# Mutating a minibinder against kinesin light chain

The target was kinesin light chain from Didymodactylos carnosus.

Target sequence: MLGSIFRLESVHCDKEQEIWLADLDLCNEDDHDLEQLFDHMKKEMGSETTLISLGNLFRKMGDLDKAENYYKRLLNELAVGDSVIPYCHVGLGNVARQKGEYALALMNFDKALKIFLKTLPPDDLVIAITYNNIGLVQWNKGEYDLALMNYDKALNIRVKALPPDHPDIAGTYNNIASV

Starting binder: MTDGEAEVLIAKARRHFRAIIDGGVDDPEGEFSYVLNLLYMVIFELENDDLVEEAEDLLDRVFARQRAYRRRAARQ

Here is the predicted structure of the unmutated complex.
């Protein structure tokens, strides 16, 4: 079952999300199968959106090792300066957090944050979400002073970028209060 | 990311994309890049499959429009 790329092609070409899940499930043997699947999907399907989304689908299914391998391969295929690069690091950060690998999660979120700070307006919600993710990991590690610092950075951006009564502002206050 | 944050990012992406379509932006390539940035964060971060699908559908339309824009620019 897991060693046949040809069965993957014939079974699910008509169902976008199901095709992705089945293809990756069948190629779960090693990194070579994922590389062939990645190349096949890029060539045959032509959807850049499909390639971008696939690692997150693995992560949501709980297949964290496949998600990690997929994001690493996508990162290796991207040209230097590609705008998707920081989002691969967000994906790797989320996978590491779910695996309880908090130092690795912080490393990846820091890589994404450095790129976002260079490329986005300083008050962009993307930056706030990244600070909040770093804070959540630090909270899980018991690094509460650091978590509060990052939650406060996220709050400062969210207050400027969101309507005053937005639930995410309240959620940020709740994260702060939990320390 | 929360569903509420994702809804804000998607709505913002739709507004900026609409501005590109209407032809009122000074830097269309920069505006395309900003729209893509908002949608990428939703797709890579959010758990809610319905909102992710909404962002992915919008992303496909944005890519298609960007390719058409680039083809016209290259012919001039």
């Amino acid at each position: 079952m897991l060693g046949s790329i040809f069965r993957l092609e014939s079974v699910h070409c008509d169902k976008e999300q199901e095709i992705w899940l089945a293809d990756l499930d069948l190629c779960n043997e090693d990194d070579h199968d994922l590389e062939q699947l990645f190349d096949h999907m890029k060539k045959e399907m032509g959807s850049e959106t499909t390639l971008i989304s696939l690692g997150n689908l693995f992560r949501k299914m709980g297949d964290l090792d496949k998600a990690e391998n997929y994001y690493k391969r996508l990162l290796n295929e991207l040209a230097v300066g590609d705008s998707v690069i920081p989002y691969c690091h967000v994906g790797l950060g989320n996978v590491a957090r779910q695996k309880g690998e908090y130092a690795l999660a912080l490393m990846n979120f820091d890589k994404a944050l450095k790129i976002f700070l260079k490329t986005l307006p300083p008050d962009d919600l993307v930056i706030a979400i990244t600070y909040n993710n770093i804070g959540l990991v630090q909270w899980n590690k018991g690094e509460y002073d650091l978590a509060l610092m990052n939650y406060d950075k996220a709050l400062n951006i969210r207050v400027k970028a969101l309507p005053p009564d937005h639930p995410d502002i309240a959620g940020t206050y709740n994260n702060i209060a939990s320390v | 990311m929360t569903d509420g944050e994702a809804e804000v990012l998607i709505a913002k992406a739709r507004r900026h994309f609409r501005a590109i379509i209407d032809g009122g932006v000074d830097d269309p390539e920069g505006e395309f890049s900003y729209v893509l940035n908002l949608l990428y964060m939703v797709i890579f971060e959010l758990e809610n499959d319905d909102l992710v699908e909404e962002a992915e559908d919008l992303l496909d339309r944005v890519f298609a429009r960007q390719r058409a824009y680039r083809r016209r620019a290259a012919r001039q």

All structures and binding outcomes here were predicted by modelling, not measured.

## 1. p.Glu45Asp

Binder Glu45, in helix 2, touched target Val90 and Ile129 and hydrogen-bonded to Asn94 and Asn133. The binder with p.Glu45Asp was predicted to outbind the starting design by a wide margin and became the current lead. Aspartate gave up Ile129 but kept the other partners, while binder Ile43 and Leu59 reached target Ile52. The shorter side chain probably let the helices settle closer.

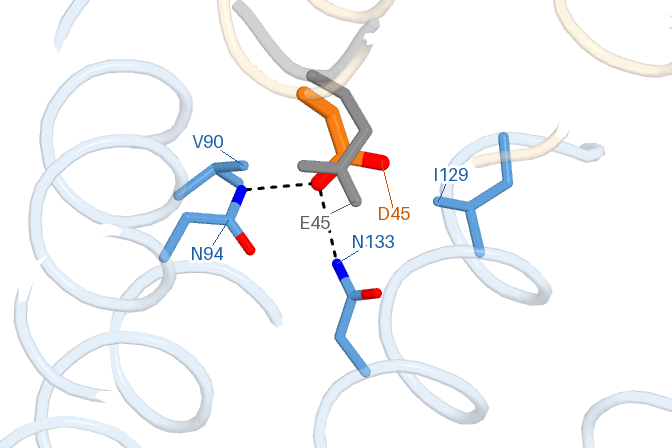
The p.Glu45Asp site, with the old side chain gray, the new one orange, and target Val90, Asn94, Ile129 and Asn133 blue. Each close-up shows one of several predicted models, with close polar atoms joined by dashes; some don't hold up in repeat predictions, and the text doesn't count them.

## 2. p.Glu5Asp and p.Ser33Asp

Binder Glu5, in helix 1, touched target Ile129 and paired with Arg158, but lay near the like-charged Asp168; Ser33, in helix 2, had no stable contact. Together, the mutations stabilized the modelled complex, and both were kept. Asp5 retained Ile129 and Arg158 and cleared Asp168, while Asp33 stayed free. Reduced repulsion may have helped, though neither mutation was tested alone.

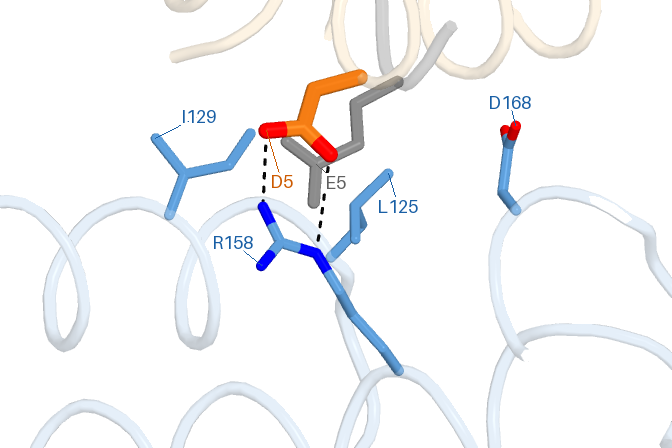
The p.Glu5Asp site with target Ile129, Arg158 and Asp168.

## 3. p.Tyr40Phe

Binder Tyr40, in helix 2, rested against target Ile52, Val84 and Tyr87. Bearing p.Tyr40Phe, the binder was predicted to bind less strongly. Phenylalanine kept those neighbours, but the binder shifted and its Asn37 lost hydrogen bonding to target Tyr87. A polar tip at position 40 may have suited this site better than a bare ring.

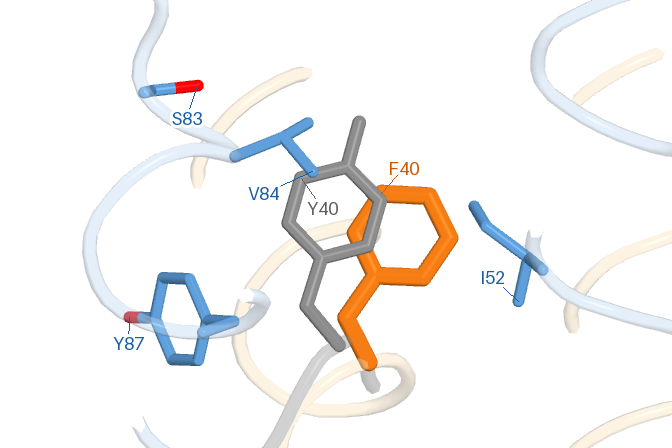
The p.Tyr40Phe site with target Ile52, Val84 and Tyr87.

## 4. p.Met1Ile and p.Arg67Tyr

The binder's terminal Met1 touched target Ile129, and its Arg67, in helix 3, formed a salt bridge with target Glu48. This mutant was likely a major setback. Ile1 still reached Ile129, but Tyr67 found no lasting partner and the binder moved. Losing the charge pair was a plausible cause, although the two effects could not be separated.

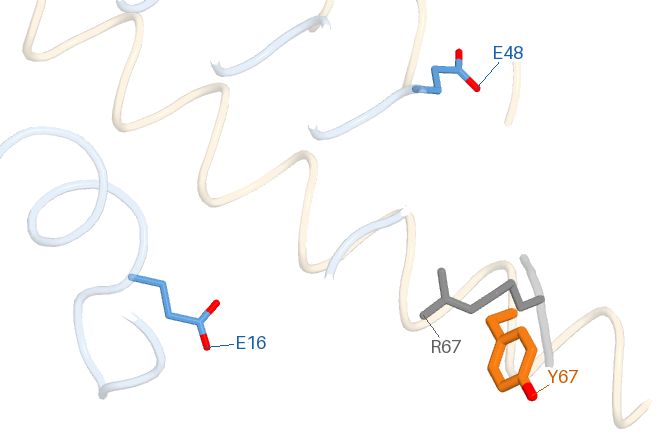
The p.Arg67Tyr site with target Glu16 and Glu48.

## 5. p.Glu47Lys

Binder Glu47, in the loop after helix 2, formed a salt bridge with target Arg59. The binder with p.Glu47Lys badly underperformed the current lead in the prediction. Lysine only grazed target Gln98, and the binder changed position. Reversing the charge presumably turned attraction into repulsion near target Arg59 and Lys60.

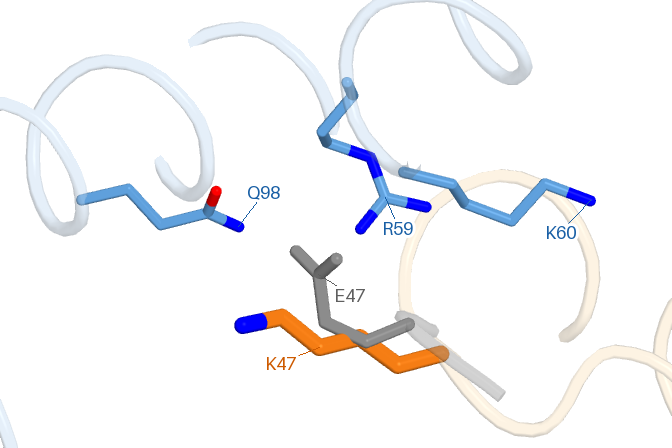
The p.Glu47Lys site with target Arg59, Lys60 and Gln98.

## 6. p.Phe63Leu

Binder Phe63, in helix 3, lay against target Glu48 and Thr49. The computed outcome of p.Phe63Leu was a less stable complex. Leucine made only glancing contact with Thr49, suggesting that it was too small to cover the surface the ring had occupied.

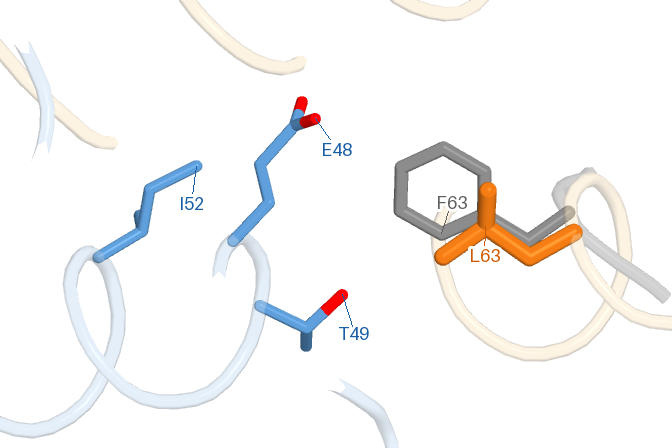
The p.Phe63Leu site with target Glu48, Thr49 and Ile52.

## 7. p.Ala74Arg

Binder Ala74, late in helix 3, had no persistent contact with the target. Bearing p.Ala74Arg, the binder was expected to bind about as strongly, and the mutation was not kept. Arginine found no partner either, apparently sitting too far from the interface to matter.

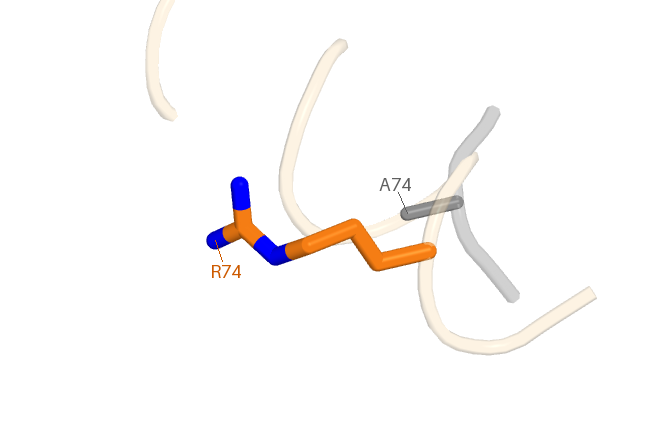
The p.Ala74Arg site, with no target residue near enough to draw.

## 8. p.Glu56Gln

Binder Glu56, in helix 3, touched target Thr49 and hydrogen-bonded to Ser53. The p.Glu56Gln mutation was likely a setback. Glutamine lost both and merely brushed target Asn56. Although similar in size, a neutral amide generally accepts hydrogen bonds less strongly than a carboxylate, which may have released the serine.

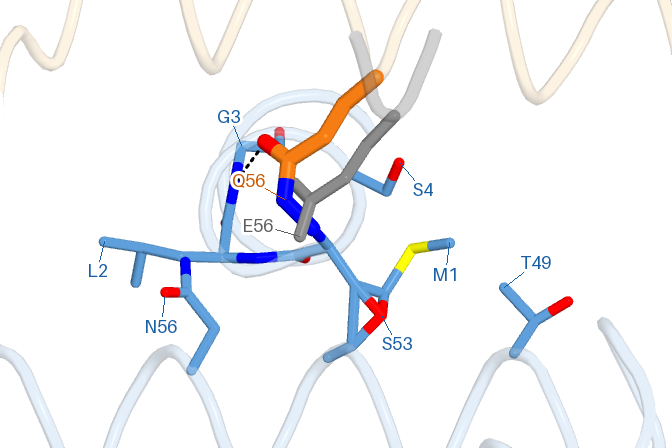
The p.Glu56Gln site with target Thr49, Ser53 and Asn56.

## 9. p.Asn37Trp and p.Asp45His

In binder helix 2, Asn37 hydrogen-bonded to target Tyr87, and Asp45 to target Asn94 and Asn133. The double mutant was predicted to fall far short of the current lead. It could not be placed reliably on the target, so no contacts explained the loss. Either bulky ring might have crowded a site that suited a slimmer polar group.

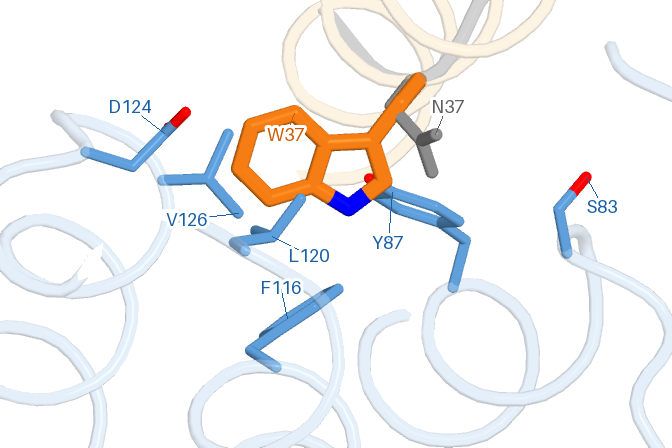
The p.Asn37Trp mutation overlaid on the earlier design's pose, with target Ser83, Tyr87, Phe116 and Leu120.

## 10. p.Asn37Arg

Binder Asn37 both leaned on target Tyr87 and hydrogen-bonded to it. Swapping in arginine left the complex's predicted stability about unchanged, so the current lead stood. Arg37 touched Ser83 and Tyr87 but kept only the backbone hydrogen bond, while binder Asp33 gained a bond to target Ser83. Gains and losses seemed to cancel.

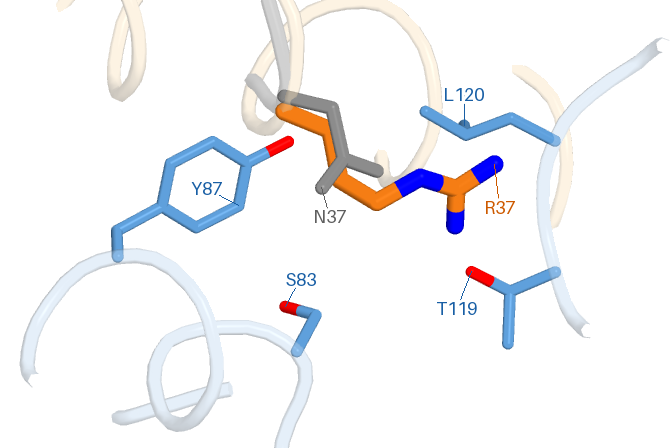
The p.Asn37Arg site with target Ser83, Tyr87 and Leu120.

## 11. p.Asp45Glu

Binder Asp45 sat against target Val90 and bonded to Asn94 and Asn133. With the original glutamate restored, the binder was predicted to bind much less strongly. Glu45 missed Asn94, and binder Leu59 left target Ile52. Since glutamate had reached Asn94 in the starting design and still fared poorly, excess length was a likelier explanation than that missing bond.

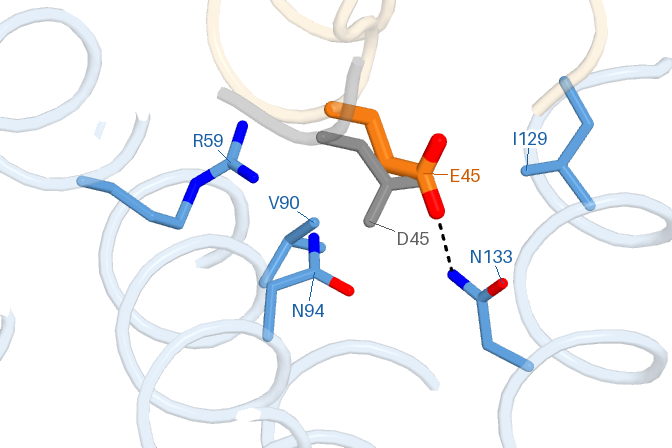
The p.Asp45Glu site with target Val90, Asn94 and Asn133.

## 12. p.Met41Leu

Binder Met41, in helix 2, nestled among target Tyr87, Val90, Val126 and Ile129. The p.Met41Leu mutation was likely a step backward. Leucine touched the same residues, so the local contacts did not explain the result. Flexible, unbranched methionine perhaps fitted this hydrophobic patch more closely.

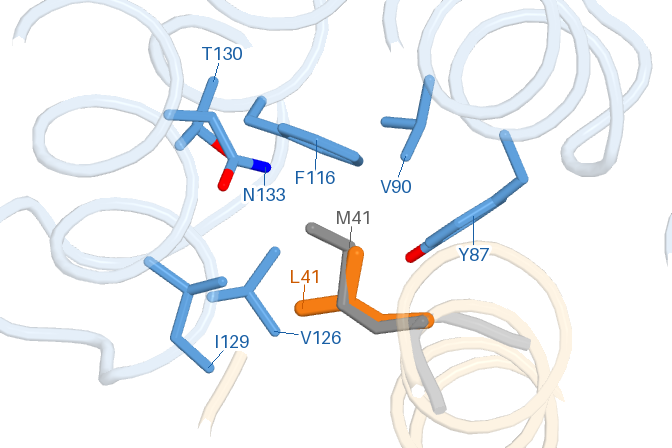
The p.Met41Leu site with target Tyr87, Val90, Val126 and Ile129.

## 13. p.Tyr40Arg

Binder Tyr40 covered target Ile52, Val84 and Tyr87. The binder with p.Tyr40Arg roughly matched the current lead in predicted binding and was not carried forward. Arginine lost Tyr87, kept Ile52 and Val84, and formed a salt bridge with target Glu48. As with phenylalanine, binder Asn37 lost its hydrogen bonding to Tyr87, but here the new charge pair may have compensated.

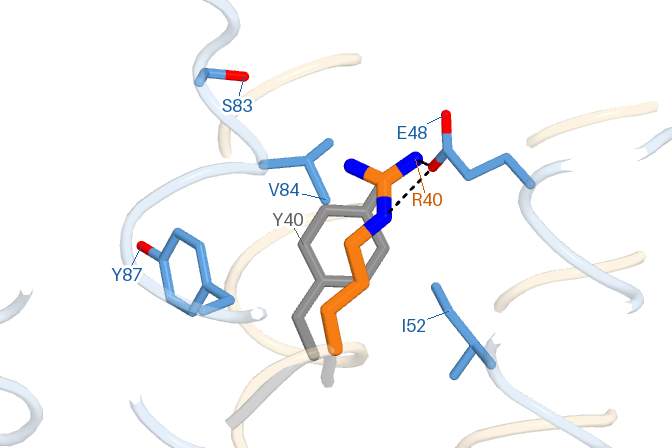
The p.Tyr40Arg site with target Glu48, Ile52, Val84 and Tyr87.

## 14. p.Glu56Asp

Binder Glu56 reached across to target Thr49 and Ser53. Shortening it to aspartate destabilized the modelled complex. Asp56 kept the charge but held no stable contact. Taken with the glutamine mutant, this suggested that the position needed both length and charge.

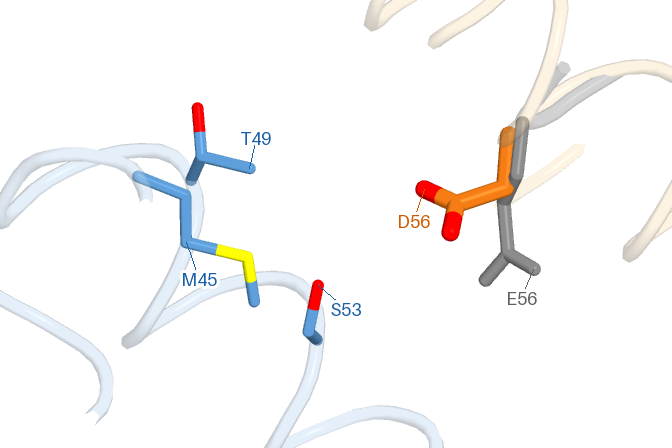
The p.Glu56Asp site with target Met45, Thr49 and Ser53.

## 15. p.Asn37Gln

Binder Asn37 had target Tyr87 as its packing and hydrogen-bonding partner. Bearing p.Asn37Gln, the binder was predicted to bind more strongly and became the current lead. Glutamine preserved the Tyr87 bonds and also touched Ser83. Nearby, binder Asp33 bonded to target Ser83, and binder Tyr34 met target Leu120. The longer amide probably added reach, as arginine had, without sacrificing bonding to Tyr87.

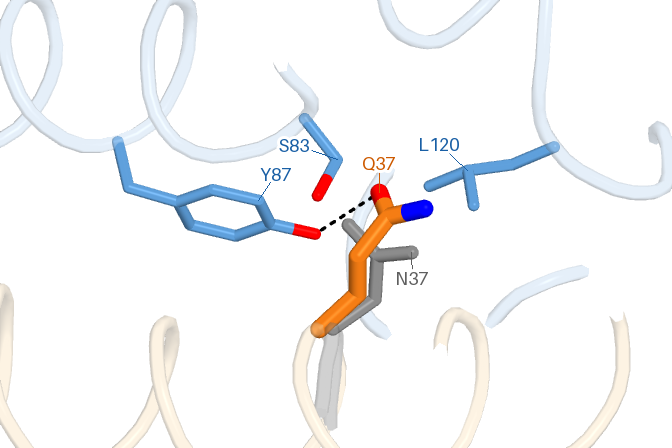
The p.Asn37Gln site with target Ser83, Tyr87 and Leu120.

## The best design and what the target favored

Mutant 15 was the best overall, with predicted binding far better than at the start. It carried p.Glu5Asp, p.Ser33Asp, p.Asn37Gln and p.Glu45Asp. In its model, binder Asp5 lay near target Asp168, which cast doubt on reduced repulsion as the explanation for mutant 2.

Final binder: MTDGDAEVLIAKARRHFRAIIDGGVDDPEGEFDYVLQLLYMVIFDLENDDLVEEAEDLLDRVFARQRAYRRRAARQ

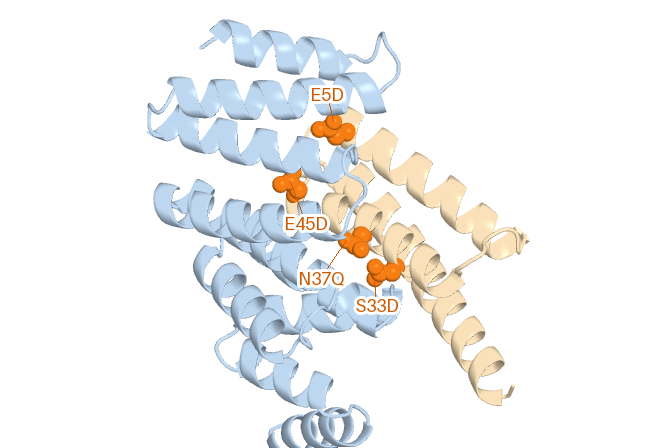
The final complex, with the target pale blue, the binder pale orange and the mutated side chains as orange spheres.

The predictions favored an interface built around binder helix 2. They preferred glutamine at 37 for target Ser83 and Tyr87, tyrosine or arginine at 40 beside Ile52 and Val84, and methionine at 41 in the hydrophobic patch. The strongest gain came from a short acid at 45, facing target Asn94 and Asn133. Binder Ile43 and Phe44 also lay in this interface but were never varied.

Around that helix, the models favored an acid at 47 for target Arg59, glutamate at 56 for Ser53 and a large aromatic at 63 for Glu48 and Thr49. Support for aspartates at 5 and 33 and arginine at 67 came only from paired mutations.

The changes to avoid, by these predictions, were reversing the charge at 47, lengthening the acid at 45, shortening or neutralizing 56, removing the hydroxyl at 40, placing leucine at 41 or 63, and putting bulky rings at 37 and 45 together.